Student: The target is 1-acyl-sn-glycerol-3-phosphate acyltransferase from Gemmatimonadota: MRDVACRFVRFGVRWLCRGVLRLLRIDVHTVGQLPPGPALLVANHLSWIDIVAMVAHYDCTFVAKSDVREWPLVGALGEALGVIWIDRRRKRDLRRAVTRLSEALQNGRRVVLFPEGTTSTGRQVLPFRSSLLEAAVVSGVPVVPMALSTYAADGQGETLCWVGDETLLAHLPRVAALRQATFEIRILTPMAAGPSRKVQSAGARAVIVTARRLRLRRQPAVGNGVSFFAKQNFRPIESSEREIAR

The starting minibinder is: SDEALFDLVEIATDTAGMILEDIEHSDDEDFKFTADEVNQVFKKLIKMSLGKDAGIDLKNRDDLIAFRQALIEAKANRDFGKMAEVLGLNQ

The two are predicted to dock like this:
Amino acid sequence: MRDVACRFVRFGVRWLCRGVLRLLRIDVHTVGQLPPGPALLVANHLSWIDIVAMVAHYDCTFVAKSDVREWPLVGALGEALGVIWIDRRRKRDLRRAVTRLSEALQNGRRVVLFPEGTTSTGRQVLPFRSSLLEAAVVSGVPVVPMALSTYAADGQGETLCWVGDETLLAHLPRVAALRQATFEIRILTPMAAGPSRKVQSAGARAVIVTARRLRLRRQPAVGNGVSFFAKQNFRPIESSEREIAR
Amino acid sequence: SDEALFDLVEIATDTAGMILEDIEHSDDEDFKFTADEVNQVFKKLIKMSLGKDAGIDLKNRDDLIAFRQALIEAKANRDFGKMAEVLGLNQ
Repeated sequence: MRDVACRFVRFGVRWLCRGVLRLLRIDVHTVGQLPPGPALLVANHLSWIDIVAMVAHYDCTFVAKSDVREWPLVGALGEALGVIWIDRRRKRDLRRAVTRLSEALQNGRRVVLFPEGTTSTGRQVLPFRSSLLEAAVVSGVPVVPMALSTYAADGQGETLCWVGDETLLAHLPRVAALRQATFEIRILTPMAAGPSRKVQSAGARAVIVTARRLRLRRQPAVGNGVSFFAKQNFRPIESSEREIAR
Repeated sequence: SDEALFDLVEIATDTAGMILEDIEHSDDEDFKFTADEVNQVFKKLIKMSLGKDAGIDLKNRDDLIAFRQALIEAKANRDFGKMAEVLGLNQ
């Protein structure tokens, strides 16, 4: 009984998300296909639109901070989707989050993770925290990197990004005013399950950065591993080397 | 192909820089890498990009710095033979 009701509710949320995208005139362009079966989907994070677009197009759930659970509309949608709520305040809470995420993956779910931990404008992909990717290692499931990008007429695609202290209410009119708004989901080559969360995290970030750079430089490519050819205005990460005298 | 190799060198250069920055500027366990983990990152990137196994064996941070610098120089000179050599793609 409850499982059937959950499927109906998830179907309803999916149609709601499709309705939101249509109402806001956001065209979602997908490149590539998710592999069958469970996977940890790892993406850069630009906006609340990331979640709406993914729910509208894929059978997935996601990891979210437990304080978001209290948000009126967003919390209710999260409950309906079966979101995995986490509290990252202490190491014990992090271990519990890994366990809960691993259980969802072992139960055949696709779960989205945004390891940047916050949204950005996408001018660069922020460092990925690898702790929750441990769930993919424990579960033996692949990590599927997903590169998210936003576009609009007159170079206004960054308006789709939701950063800083802007409220959802303040953001919606700006998004609604965009012309030719496009949200791109580029599914990249799955990374086979590995023994190290750090290897998975660094590898996923690298291919996401590259895919975003290639998209700006070249024609769109179907995601078959040839789509990583980019030269962009993103600065390469240049670290100040600290010399330790011997 | 030379174009694919050039793009992979750009990826590897950026990845080395990102790892070095994370190591130098964070005490967070998430950013502490073993040599084996660093090697596996590059081997995985090469495998995903070119379908090839690579003979990369970076032993420490100085090796990673030298690796990144060698890629920067090979890219600047458009020396595809050197690019392949640094990436451990041929003997």

Tutor: The structures and binding effects here are all computed, not measured.

Student: For the first step, what does the binder replacement E21N do to the interaction?

Tutor: Nothing notable; it is predicted to hold. Neither glutamate nor asparagine at this helix 1 position keeps a steady contact with the target, though the pose shifts. The starting design remains the parent, meaning the best design so far.

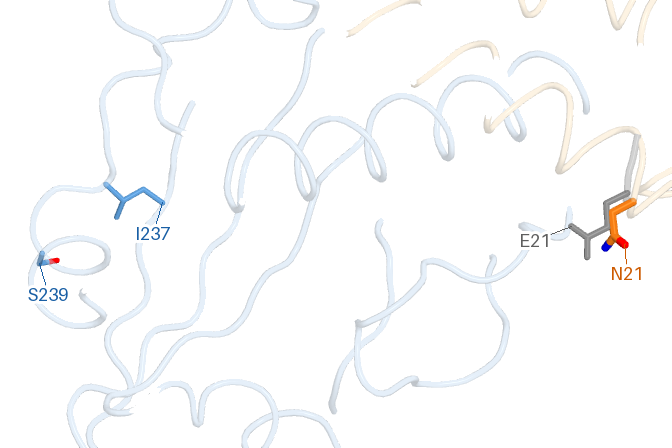
E21N near target I237 and S239, with the old side chain gray, the new one orange and target residues blue. In every panel, a dashed line is a polar contact in that particular model; the text counts only contacts that most of the models share.

Student: Do D7N and F33V together leave binding unchanged?

Tutor: No, predicted binding goes down. In helix 1, binder D7 forms a salt bridge with target R217, whereas neutral N7 only grazes target R213. In the binder's loop, F33 lies against target K198 and A202, while the smaller valine meets target P195 in a different pose. Either loss could matter, and neither replacement is kept.

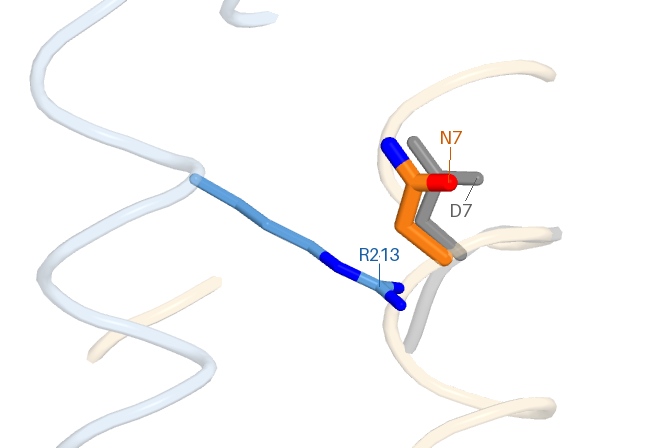
D7N beside target R213, with the old binder laid onto the new pose.

Student: Is the K44I variant better, worse or a tie?

Tutor: Worse, as modelled, so the parent stays. Binder K44 in helix 2 rests on target M191 and V199 and hydrogen-bonds to Q200. Isoleucine cannot make that bond and only brushes target M191, V199 and V207. The pose shifts: binder M18 gains target P127, but binder D14 loses its salt bridge to target R213, and binder M48 loses target M191.

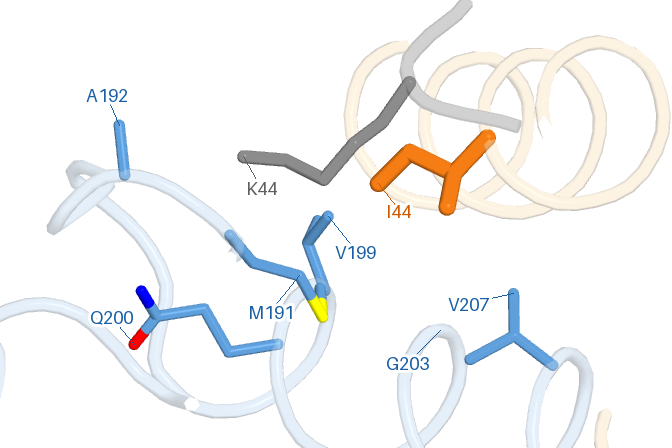
K44I among target M191, V199, Q200, G203 and V207.

Student: Imagine the parent with only E21Y and F31M added. How would its affinity compare?

Tutor: Its predicted affinity is lower, and both are dropped. Binder position 21 still has no steady partner, and loop residue 31 touches target P127 either way. Target K198 gains a salt bridge with binder E37 but loses a backbone hydrogen bond with binder E29. The flat phenylalanine ring may suit the proline better than flexible methionine does, but this pair cannot establish that.

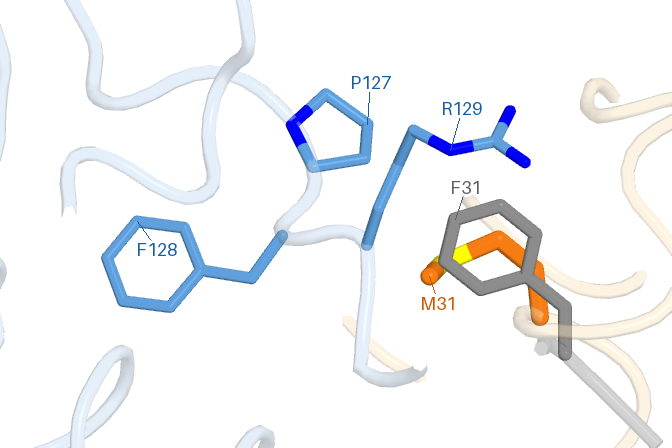
F31M beside target P127, F128 and R129.

Student: What do M18Y and K44L do to the interaction?

Tutor: They are predicted to tighten it, and both enter the parent. In helix 1, binder Y18 keeps methionine's contact with target R205, adds P127 and hydrogen-bonds to the backbone of F128. Binder L44 gives up the bond to target Q200 and lightly touches M191, V199 and G203 in a shifted pose. Tyrosine's ring and hydroxyl offer a plausible explanation, though neither replacement is tested alone.

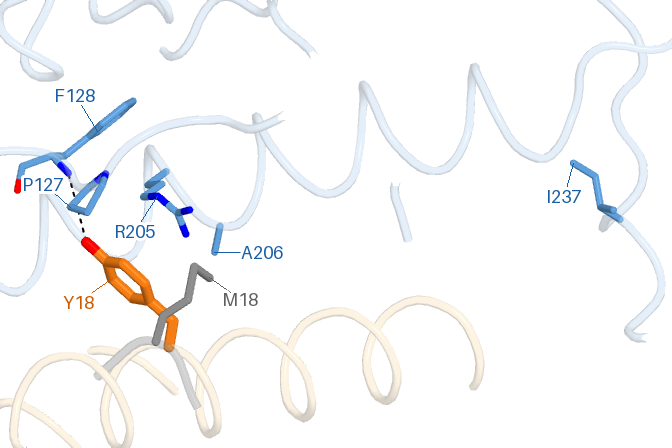
M18Y with target P127, F128, R205 and A206.

Student: Does D14E leave binding unchanged?

Tutor: Yes, predicted binding is about the same, so D14 stays. This helix 1 aspartate pairs with target R213, while the longer glutamate lies against target V209 as the pose shifts. The new contact may offset the lost salt bridge, or that bridge may contribute little.

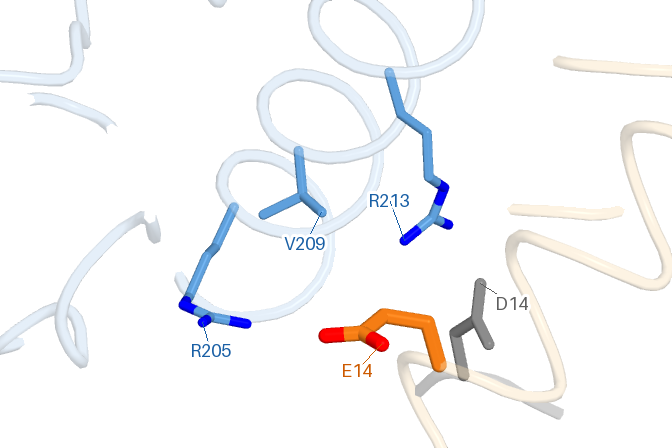
D14E near target R205, V209 and R213.

Student: How would you tag F33W: better, worse or tie?

Tutor: Worse in the prediction, and it is not kept. Both rings sit against target K198 and A202, and binder Y18 gains target A202. However, binder D28 loses its salt bridge to target R129, and binder D30 no longer nestles against target R129 and S130. In this parent, the bulkier ring may unsettle the loop.

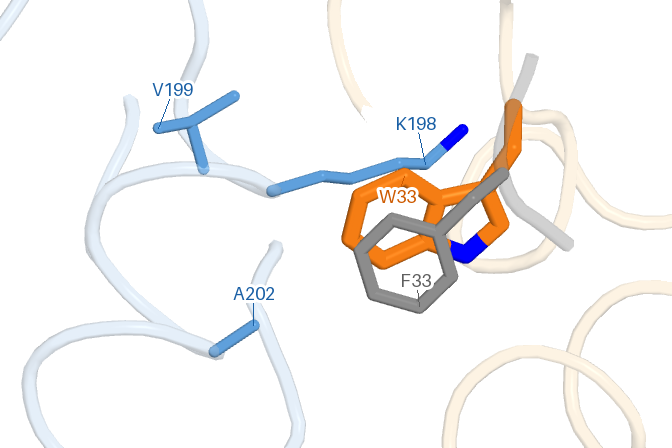
F33W with target K198, V199 and A202.

Student: Suppose only Q40I differs from the parent. How does affinity compare?

Tutor: It is predicted to be far lower, so Q40 stays. Both side chains contact target V199 from helix 2, and the pose shifts. The contacts do not explain so large a drop.

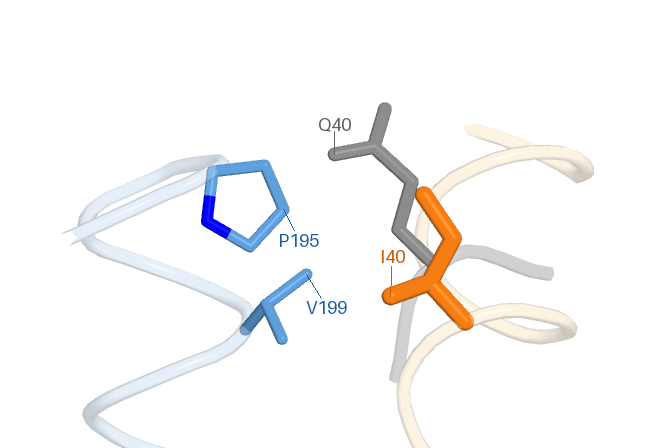
Q40I near target P195 and V199.

Student: What does E37L do to the interaction?

Tutor: It loosens the modelled interaction and is dropped. Binder E37 in helix 2 hydrogen-bonds to target S196 and lies along K198 and V199. Leucine retains only the V199 contact, and the binder sits differently. Glutamate's polar tip probably helps position this helix in a way a hydrocarbon cannot.

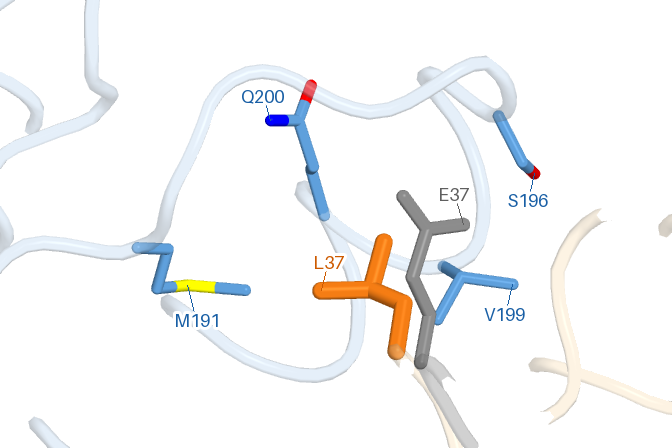
E37L near target M191, S196, V199 and Q200, with the old binder laid onto the new pose.

Student: Is binding unchanged with D7Q and T15I?

Tutor: No, predicted binding falls sharply, and the parent stands. In helix 1, binder D7's salt bridge, now with target R218, gives way to glutamine resting on target R217. Binder I15 presses on target A206, which threonine only grazes, and binder L44 settles against target M191 and G203 in a shifted pose. Closer packing is evidently no guarantee of improvement, but the cost cannot be assigned to either replacement.

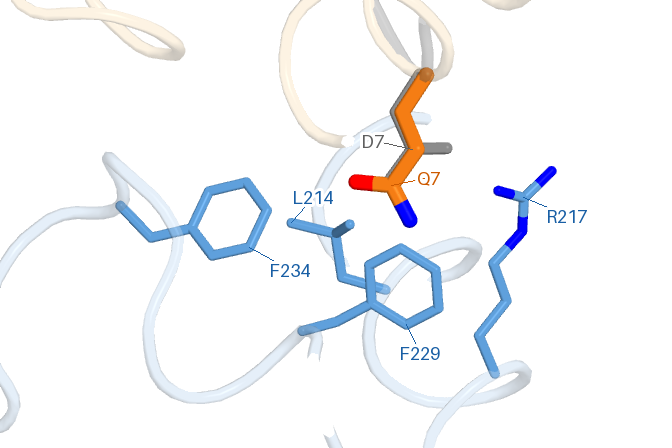
D7Q near target L214, R217, F229 and F234, with the old binder laid onto the new pose.

Student: Better, worse or tie for D7E?

Tutor: A predicted tie, so D7 stays. The pose shifts, but glutamate preserves both the negative charge and the salt bridge to target R218, suggesting that the extra length is tolerated.

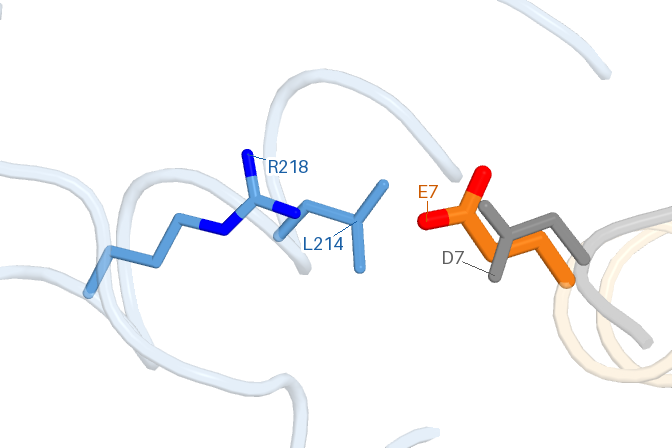
D7E beside target L214 and R218.

Student: Picture the parent with just D22M. How would its affinity compare?

Tutor: Higher affinity is predicted, and M22 is carried forward. The aspartate in helix 1 has no steady target partner, whereas methionine reaches target P127 as the pose shifts. A flexible nonpolar chain plausibly suits that proline ring, extending the patch that binder Y18 and F31 cover.

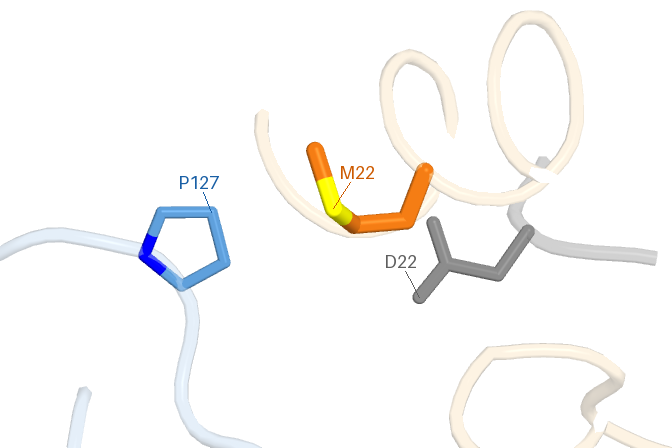
D22M beside target P127.

Student: What does D53E do to the interaction?

Tutor: Nothing notable in the prediction, and the parent keeps D53. The pose shifts, but neither acid at this binder loop position makes lasting contact with the target, which fits the tie.

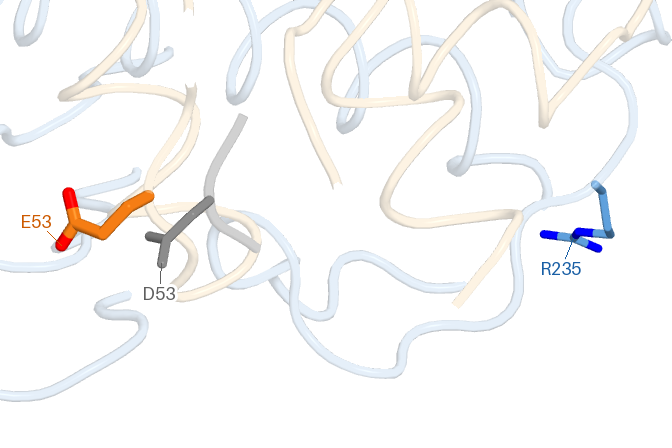
D53E near target R235.

Student: Does I11M leave binding unchanged?

Tutor: No, predicted binding goes up, and M11 joins the parent. In helix 1, isoleucine contacts target T210 and F229. With a shift in pose, methionine lies against target A206, V207 and T210. Its longer, unbranched chain may fit better along this target helix.

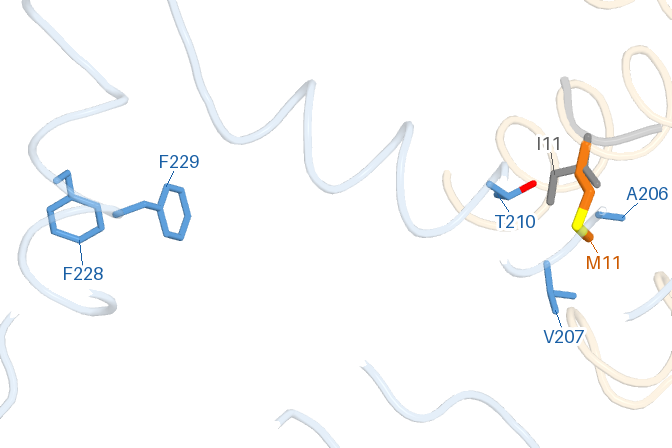
I11M among target A206, V207, T210 and F229.

Student: Which tag does F33W get on this parent: better, worse or tie?

Tutor: Tie, as computed, so F33 stays. Tryptophan keeps the contacts with target K198 and A202 and adds a hydrogen bond to the K198 backbone. Binder E29 gains a salt bridge to that lysine, while binder D30 loses its packing and hydrogen bond with target S131. As in the earlier step, tryptophan costs D30 contacts, though here the gains may compensate.

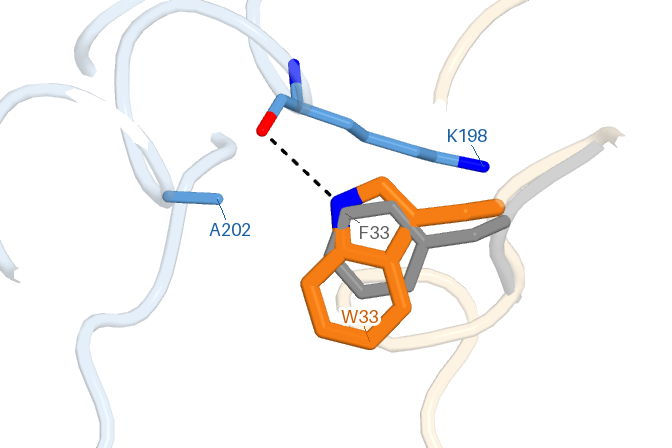
F33W beside target K198 and A202, with the old binder laid onto the new pose.

Student: Imagine D7N as the only replacement. How would affinity compare?

Tutor: Comparable affinity is expected, and D7 is retained. In this parent it rests on target L214 without a salt bridge, and asparagine does the same, while binder E29 gains a bridge to target K198. This hints that F33V is the costly half of the earlier pair, but the parents differ too much to be sure.

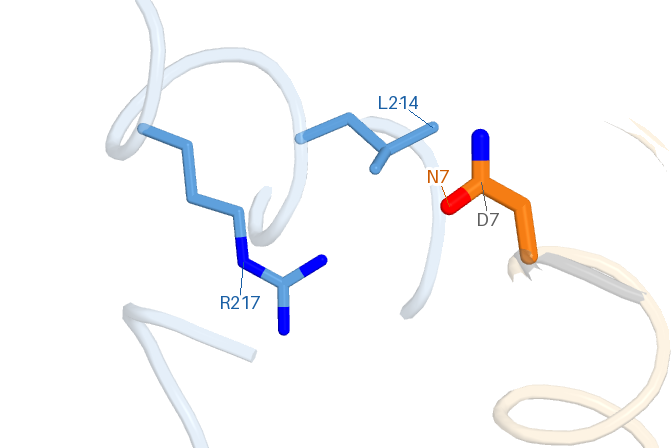
D7N near target L214 and R217, with the old binder laid onto the new pose.

Student: What does L45V do to the interaction?

Tutor: The modelled interaction holds, and L45 stays. Leucine in helix 2 touches target A206, while the smaller valine touches target G203, and binder E29 again pairs with target K198. Either nonpolar side chain seems adequate against these small target residues.

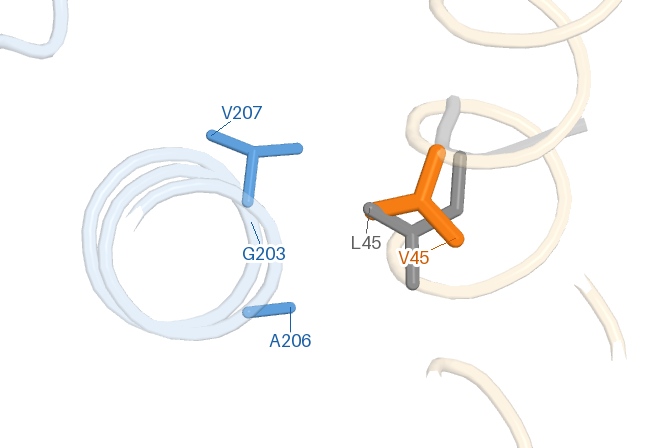
L45V near target G203, A206 and V207.

Student: Which design is best overall?

Tutor: The one carrying I11M, M18Y, D22M and K44L, which has a confidently modelled interface and is predicted to bind far better than the start: SDEALFDLVEMATDTAGYILEMIEHSDDEDFKFTADEVNQVFKLLIKMSLGKDAGIDLKNRDDLIAFRQALIEAKANRDFGKMAEVLGLNQ

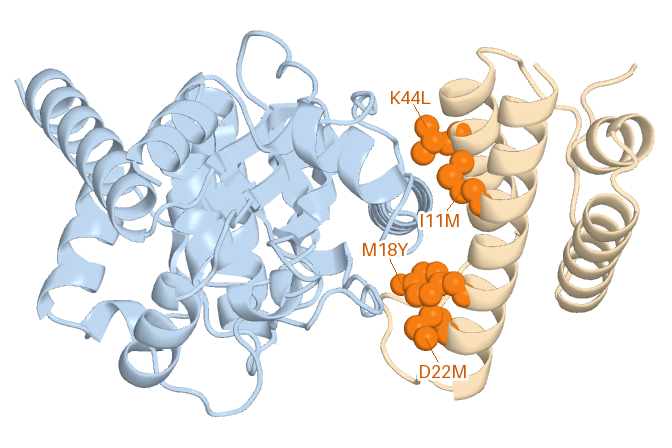
The final complex, with the target pale blue, the binder pale orange and the side chains from I11M, M18Y, D22M and K44L as orange spheres.

Student: What does this target want from a binder?

Tutor: The predictions favor nonpolar coverage of two patches. Binder M11 lies along target A206, V207 and T210, while binder Y18, M22 and F31 gather on target P127, with the tyrosine also bonding to the neighboring backbone. Each methionine is supported by its own step; Y18 and L44 are supported only as a pair. In binder helix 2, V41, L44, L45 and M48 supply further nonpolar contact, and valine is tolerated at 45.

They also favor keeping polar partners around those patches: binder E37 for target S196, and glutamine at binder position 40. Binder D28 and D30 pair with target R129 and R197, although neither acid is varied. Phenylalanine suffices at binder position 33, where tryptophan ties at best. Conservative replacements at binder positions 7, 14, 21 and 53 bring no predicted gain by themselves.

The predictions argue against E37L, K44I and especially Q40I, so added hydrophobicity appears to help only in particular places. They also disfavor D7N with F33V, E21Y with F31M and, strongly, D7Q with T15I.